The target is the DNA-binding protein HU-beta from Pseudomonadota.

Target sequence: MTKQELMERITETMKIRYERAVSKVDVAAFLESFGDVATTELRAGCEALLPGLGKLAVKQTQPRLGRNPKTGEALEIAGRRAPKFAASKLLKDALQ

Starting minibinder sequence: SKELAMLAMMIIVRIMTKLMPEAGEKAEKLEKKYKKKLDKDDDDKDRLKTLLAFFDAMNAAMDS

Structure prediction before any mutation:
């Protein structure tokens, strides 16, 4: 499914299920804006809620041991900030 | 629905790769793989299982 096809289907769903006429341009702008707001919140150290799906948060990965490929000596690979997604209970319960 | 699962996948990939660009190639491969699985799923429970498996794979990719 392409991005264009997805935008068309969201537009149709809004019309049929929610009785709202929206344009593909508006749907695309909404998705872009949502992503930008969520990214900003995550960079600020907050969680980003995805209603109905779960939440995104940034966590610090743990430092780990690796090896220098040139010498074979052990070296510490530094931890880094990484985004993590946690599915909501509502979404997980839909499988039960 | 397939549309909602695809939307969720696209949003997650976009946000996670903006935060961690070095994982972008791996994230694109995972999106492509799981998009194909979603296209083959017969009902919404299978689609949801695929989506949750996608979330776990993305979280693991962010650790590497």
């Amino acid at each position: 499914m392409t991005k264009q096809e997805l935008m068309e289907r969201i537009t149709e769903t809004m019309k049929i299920r929610y009785e709202r006429a929206v344009s593909k341009v508006d749907v695309a702008a909404f998705l872009e804006s949502f992503g930008d707001v969520a990214t900003t919140e995550l960079r600020a150290g907050c969680e980003a809620l995805l209603p109905g799906l779960g939440k995104l948060a940034v966590k610090q990965t743990q430092p780990r041991l690796g090896r220098n490929p040139k010498t074979g000596e052990a070296l510490e690979i530094a931890g880094r900030r990484a985004p993590k997604f946690a599915a909501s209970k509502l979404l997980k319960d839909a499988l039960q | 629905s397939k549309e909602l699962a695809m939307l969720a996948m696209m949003i997650i990939v976009r946000i996670m790769t903006k935060l961690m660009p070095e994982a972008g190639e791996k994230a694109e491969k995972l999106e492509k793989k799981y998009k194909k699985k979603l296209d083959k799923d017969d009902d919404d429970k299978d689609r949801l299982k695929t989506l949750l498996a996608f979330f776990d794979a993305m979280n693991a990719a962010m650790d590497s």

All structures and binding outcomes described here are computational predictions, not measurements.

## Round 1

The binder mutations E3F and I15Y, both in helix 1, are together predicted to be neutral. Binder Phe3 still lies against target Met1 and Arg9 but cannot form the glutamate's salt bridge to Arg9. Binder Tyr15 keeps target Gly35 and Leu56 and exchanges Ala38 for Phe34 and Leu50. Gains and losses may cancel, and the starting design remains the reference.

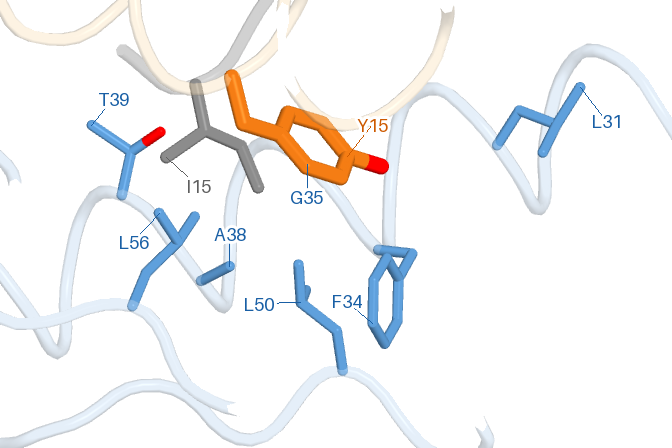
I15Y is shown with the old side chain in gray, the new one in orange and target residues, including Phe34, Gly35, Leu50 and Leu56, in blue. The close-ups each come from a single predicted structure, whose polar contacts are dashed; some don't hold up in repeat predictions, and the text doesn't count them.

## Round 2

With E3D and R14L, the design ranks better and becomes the reference. The shorter Asp3 of the binder retains the salt bridge to target Arg9. Binder Leu14 gives up the arginine's salt bridge to target Glu32 and only grazes Leu31 and Glu32, but binder Lys18 now pairs with Glu32. This handover may make the arginine dispensable, although neither mutation can be credited alone.

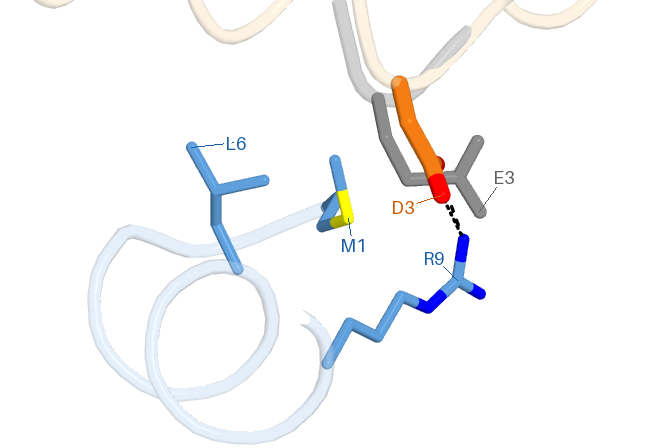
E3D is shown with target Met1, Leu6 and Arg9.

## Round 3

The combination of L7D, E22D and D63N is predicted to be deleterious and is dropped. No reliable complex emerges. In the reference, binder Leu7 rests on target Leu6, binder Asp63 pairs with target Lys84, and binder Glu22 has no stable contact. Placing a carboxylate against a leucine is a plausible cause, since a charge shielded from water needs a polar partner.

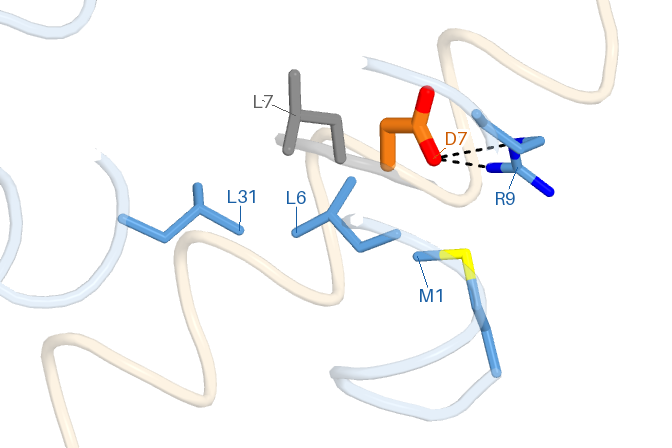
L7D is shown with target Met1, Leu6, Arg9 and Leu31.

## Round 4

A variant carrying K35L, L48Y and K49W ranks far worse, and the reference stands. Its binding mode is uncertain. Before mutation, binder Lys35 in helix 2 touches target Met1. In binder helix 3, Leu48 sits against target Leu91, Ala94 and Leu95, and Lys49 also meets Leu95. Adjacent aromatic rings may be too bulky for this aliphatic patch.

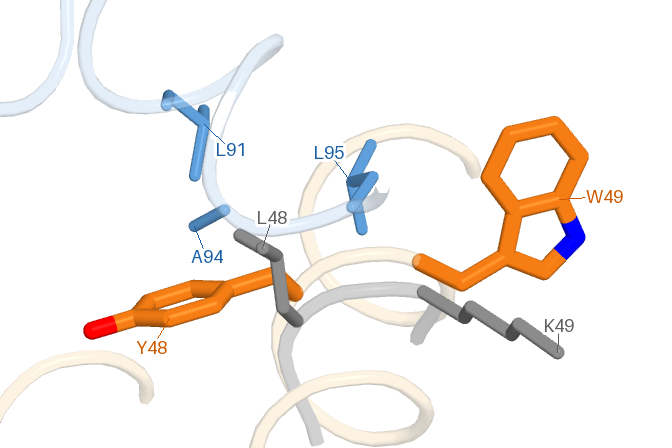
L48Y and K49W are shown with target Leu91, Ala94 and Leu95.

## Round 5

E22S with L52Y ranks worse and is not kept. Binder position 22 makes no lasting target contact with either side chain. In helix 3, binder Leu52 only brushes target Ala87, Leu91, Lys92 and Leu95, whereas Tyr52 packs against them and hydrogen bonds to the Lys92 backbone. These apparently improved contacts do not explain the result.

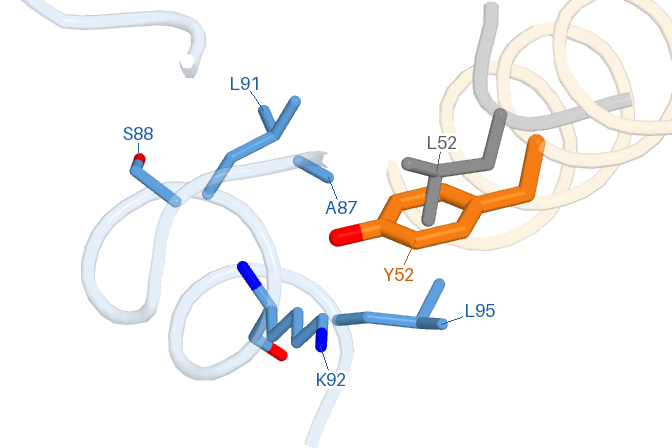
L52Y is shown with target Ala87, Leu91, Lys92 and Leu95.

## Round 6

Introducing L19K and M58S is predicted to be strongly deleterious, so both are discarded. The binder cannot be placed with confidence. In the reference, its Leu19, at the end of helix 1, nestles among target Thr39, Leu42, Arg43 and Pro83, while its Met58 grazes target Phe85. Lysine would bring a positive charge into a partly nonpolar site beside an arginine, making it the likelier problem.

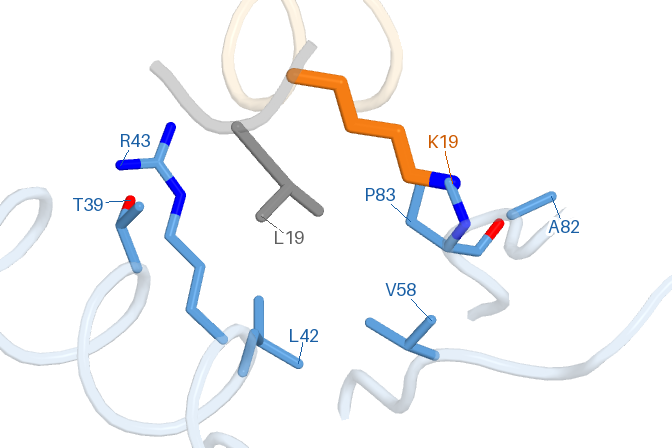
L19K, with the variant superimposed on the earlier design's pose, is shown with target Thr39, Leu42, Arg43 and Pro83.

## Round 7

The triple mutant L14S, L48V and M62F ranks far worse and is set aside. It yields no dependable pose. The binder residues replaced are Leu14, lightly touching target Leu31 and Glu32; Leu48, on target Leu91, Ala94 and Leu95; and Met62, on target Pro83 and Lys84. Serine and valine are smaller and less favorable in helices than leucine, and phenylalanine is more rigid than methionine, so any of them could contribute.

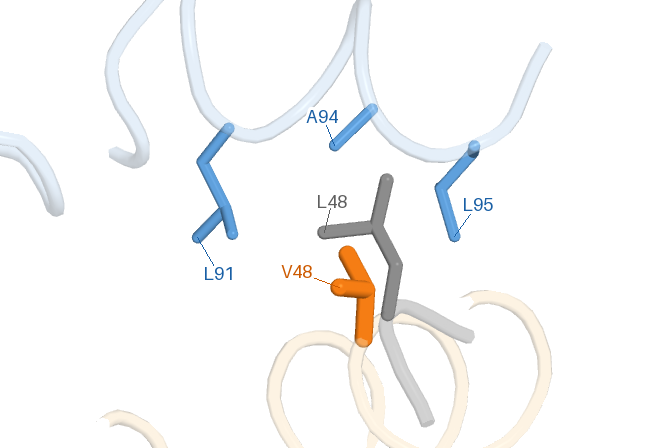
L48V is shown with target Leu91, Ala94 and Leu95.

## Round 8

K18I, M20S and K45E are jointly predicted to be highly deleterious, leaving the reference unchanged. The modelled complex is unreliable. Binder Lys18 ordinarily forms salt bridges with target Glu32 and Asp36, which isoleucine cannot do. Binder Met20, in a loop, covers target Pro83, and binder Lys45 hydrogen bonds to the backbone of target Leu95. Removing the partner of the acidic patch probably matters, but its effect is not isolated.

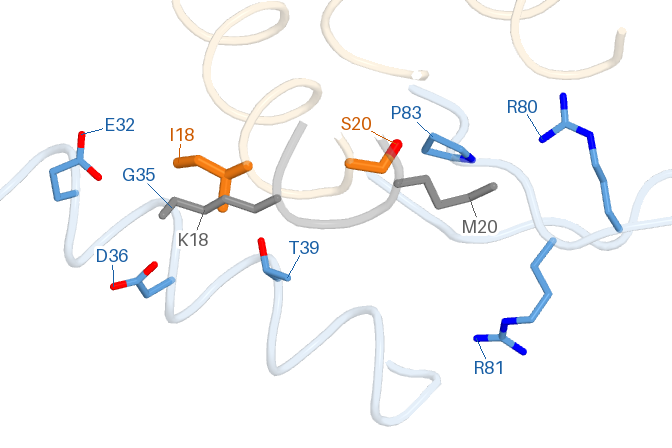
K18I and M20S are shown with target Glu32, Asp36, Thr39 and Pro83.

## Round 9

Combining L14S, K18E and N59A gives a design that ranks far worse and is not carried forward. No convincing pose is found. Binder Glu18 would face target Glu32 and Asp36 with the same charge, turning attraction into likely repulsion. Binder Ala59 lacks the amide that lets Asn59 hydrogen bond to the backbone of target Phe85, and binder Ser14 offers little surface to target Leu31.

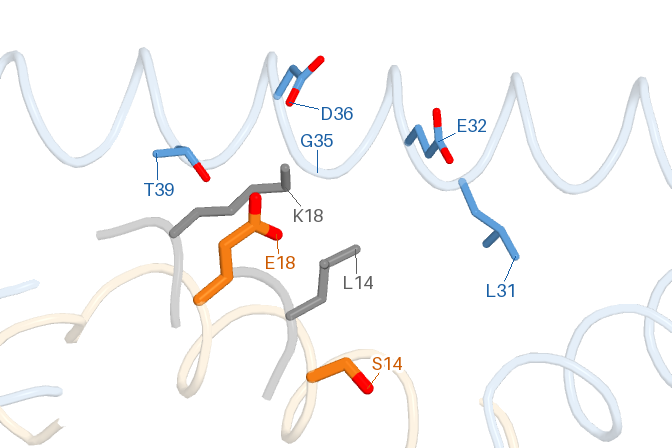
K18E and L14S are shown with target Leu31, Glu32, Gly35 and Asp36.

## Round 10

The pair M6I and I15W is predicted to be deleterious, and the reference is retained. The variant has no well-defined pose. In the reference, binder Met6 contacts target Met1, and binder Ile15 contacts target Ala38 and Leu56. Tyrosine was accommodated at position 15 in round 1, so tryptophan may exceed the available room, though the branched isoleucine at position 6 could also be responsible.

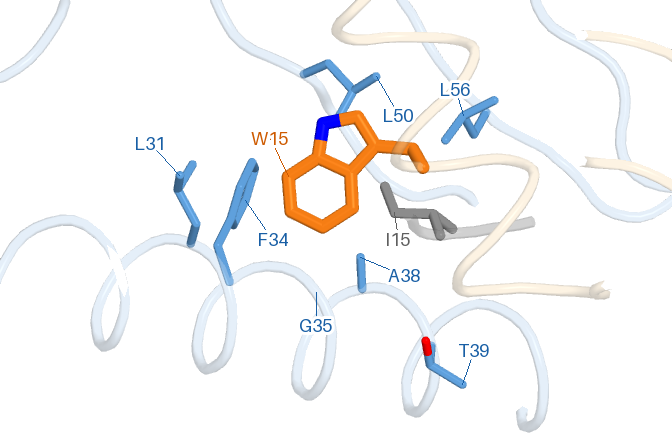
I15W is shown with target Phe34, Ala38, Leu50 and Leu56.

## Round 11

I15V and K49R together are predicted to be neutral and are not adopted. Binder Val15 preserves the contacts with target Ala38 and Leu56, and binder Arg49 lies against target Leu95 as lysine does. Binder Met58 also settles onto target Phe85. Both substitutions conserve side-chain character, which is consistent with the unchanged outcome.

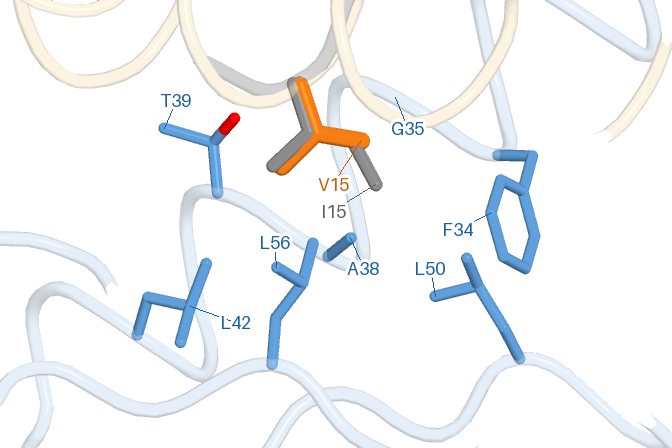
I15V is shown with target Phe34, Ala38, Leu50 and Leu56.

## Round 12

M6Y and M10F are predicted to be beneficial, and this design takes over as the reference. Binder Tyr6 keeps the contact with target Met1. Binder Phe10 retains target Lys3 and Leu6 and extends to Met7 and Leu31, while binder Leu4 picks up target Leu53. Aromatic rings on this part of helix 1 may cover the target's N-terminal region better than flexible methionines, though their separate contributions are unknown.

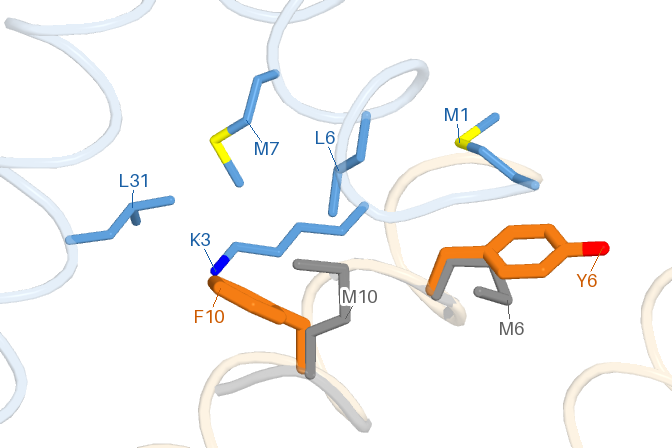
M10F and M6Y are shown with target Met1, Lys3, Leu6, Met7 and Leu31.

## Round 13

With D3F, A8Q and K49I, the binder ranks far worse, and none is kept. Its placement on the target is uncertain. The mutations remove the salt bridge from binder Asp3 to target Arg9, enlarge binder Ala8 where it meets target Leu53, and replace binder Lys49 beside target Leu95. Because Phe3 was part of a neutral variant in round 1, suspicion falls more on the others, particularly a polar glutamine pressed against leucine.

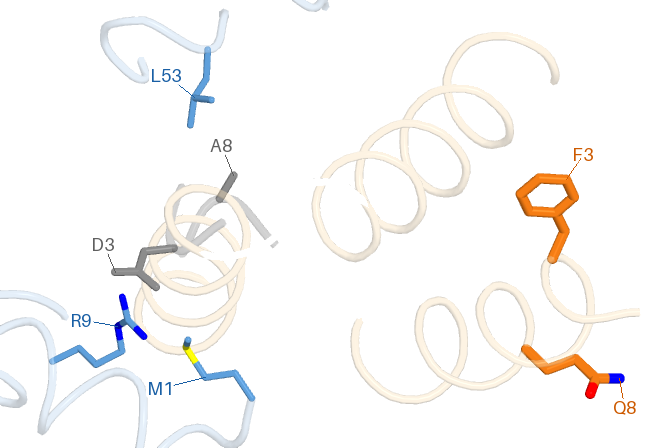
D3F and A8Q, with the variant superimposed on the earlier design's pose, are shown with target Met1, Arg9 and Leu53.

## Round 14

The double mutation A8I and L52W is predicted to be strongly deleterious and is rejected. No trustworthy complex is obtained. Both mutations add nonpolar bulk at existing contacts: binder Ala8 with target Leu53, and binder Leu52 with target Leu91 and Leu95. Together with rounds 5 and 13, this suggests limited tolerance for larger side chains at these positions, whether polar or not.

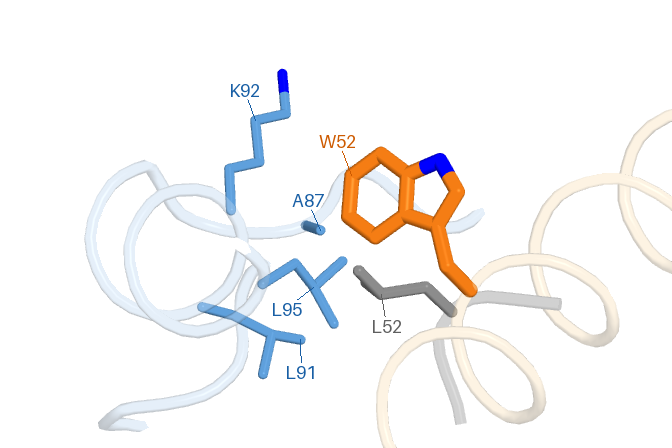
L52W is shown with target Ala87, Leu91, Lys92 and Leu95.

## Round 15

The variant with K35N, K49R and D63A ranks better and replaces the reference. Binder Asn35 hydrogen bonds to the backbone of target Met1, which the lysine only grazed, and binder Arg49 stays on target Leu95. Binder Ala63 loses the salt bridge to target Lys84 but makes a backbone hydrogen bond to Arg80. Binder Ile12 and Met16 also gain contact with target Leu56. K49R belonged to a neutral pair in round 11, so the other mutations are likelier sources of the gain.

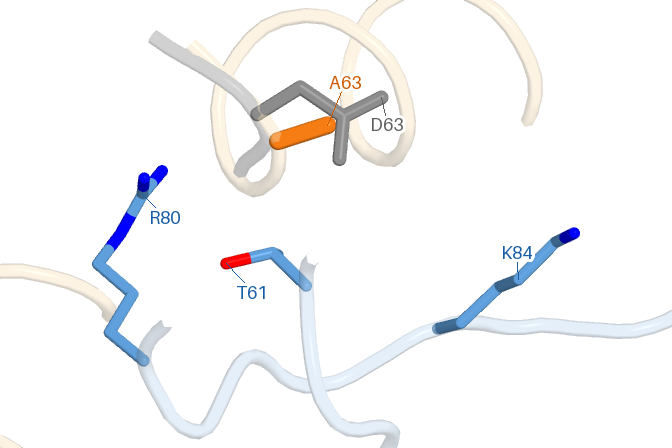
D63A is shown with target Thr61, Arg80 and Lys84.

## Round 16

L14E with F55M is predicted to be highly deleterious, and the reference holds. Binder Leu14 by now packs against target Leu31, Glu32 and Gly35, whereas Glu14 puts a negative charge close to Glu32. Binder Lys18 also loses packing with target Gly35 and Asp36. Binder Met55 maintains the phenylalanine's contact with target Phe85, so repulsion at position 14 is the more evident explanation.

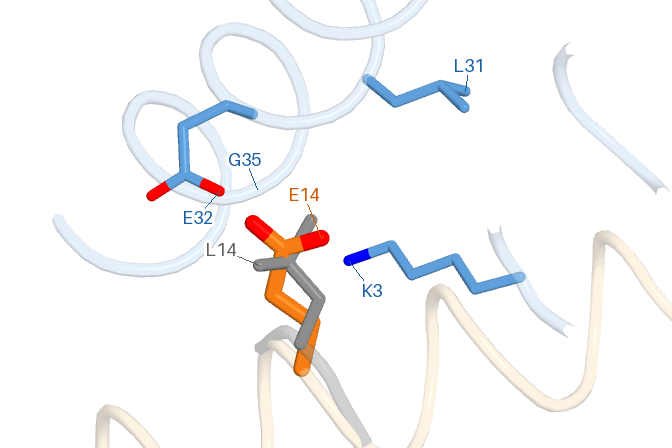
L14E is shown with target Leu31, Glu32 and Gly35.

## Round 17

A design with Y6E and F10S ranks far worse and goes no further. Binder Tyr6 and Phe10 rest on target Met1 and Lys3, respectively, but their polar replacements make only glancing contacts: Glu6 with target Met1 and Arg9, and Ser10 with target Met1 and Leu6. Binder Ile11 also loses target Phe34 and Leu50. As in round 12, large, mostly nonpolar side chains appear to suit this region.

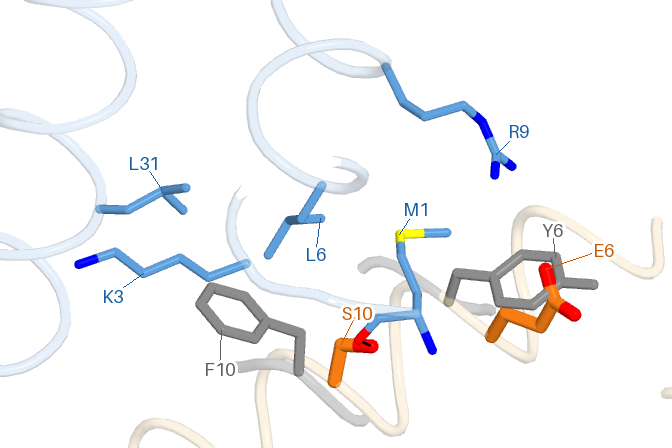
F10S and Y6E are shown with target Met1, Lys3, Leu6 and Arg9.

## Round 18

Together, L14W and M16K are predicted to be severely deleterious, and neither is retained. The pose cannot be assigned confidently. Tryptophan may crowd the site that binder Leu14 fills beside target Leu31, Glu32 and Gly35. Lysine would place a charge where binder Met16 lies against the nonpolar Leu56 and Pro83 of the target. Either could account for the result.

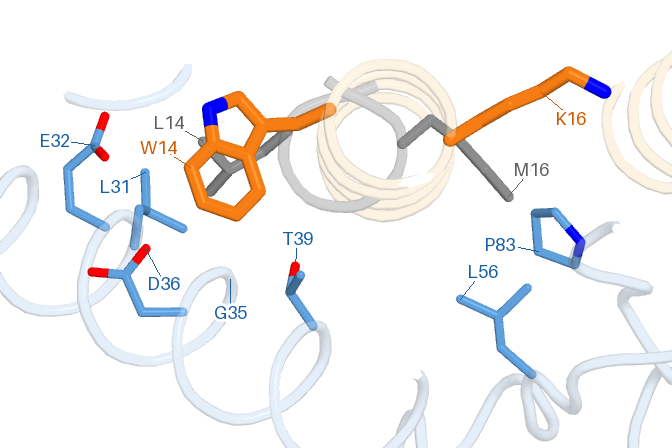
L14W and M16K are shown with target Leu31, Glu32, Gly35, Leu56 and Pro83.

## Round 19

The set I12L, A23V and L48F ranks far worse, so the reference is unchanged. Binder Ile12 spans target Leu50, Leu56 and Phe85, but Leu12 reaches only Leu56. Binder Val23 loses the alanine's faint contact with target Pro83. Binder Phe48 keeps target Leu91, Ala94 and Leu95, although nearby binder Leu52 loses Leu91. Side-chain shape appears to matter even when hydrophobicity is conserved.

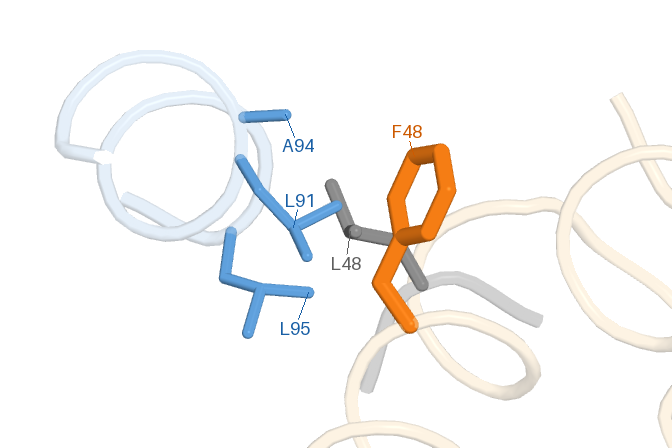
L48F is shown with target Leu91, Ala94 and Leu95.

## Final design and target preferences

The best design is the reference from round 15, carrying E3D, M6Y, M10F, R14L, K35N, K49R and D63A. It ranks far better than the starting design, and its interface is predicted with confidence.

Final sequence: SKDLAYLAMFIIVLIMTKLMPEAGEKAEKLEKKYNKKLDKDDDDKDRLRTLLAFFDAMNAAMAS

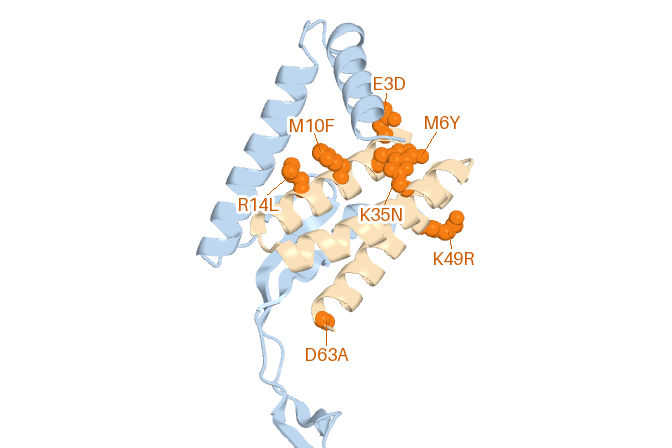
The whole final complex is shown with the target in pale blue, the binder in pale orange and side chains that differ from the start as orange spheres.

The predictions favor a nonpolar face on binder helix 1. Its Ile11, Ile12, Ile15, Met16 and Leu19 cover a target surface that includes Phe34, Ala38, Leu42, Leu50, Leu56, Pro83 and Phe85, with valine or tyrosine apparently tolerated at position 15. Aromatics are favored at binder positions 6 and 10, near the target's N-terminus, as are alanine at 8 and leucine at 7 and 14. In binder helix 3, Leu48 and Leu52 suit target Leu91 and Leu95, and Phe55 meets target Phe85.

The favored polar contacts pair binder Lys18 with target Glu32 and Asp36, and binder Asp3 with target Arg9, although the latter seems less critical. Binder Asn35 and Asn59 hydrogen bond to the target backbone at Met1 and Phe85. A salt bridge to target Lys84 appears unnecessary.

Since every round combines mutations, preferences at single positions remain inferences. With that limit, the predictions argue against acidic residues at binder positions 14 and 18, charges at 7, 16 and 19, small or acidic replacements for the aromatics at 6 and 10, larger side chains at 8 and 52, tryptophan at 14 or 15, and altering the shape of Ile12 or Leu48.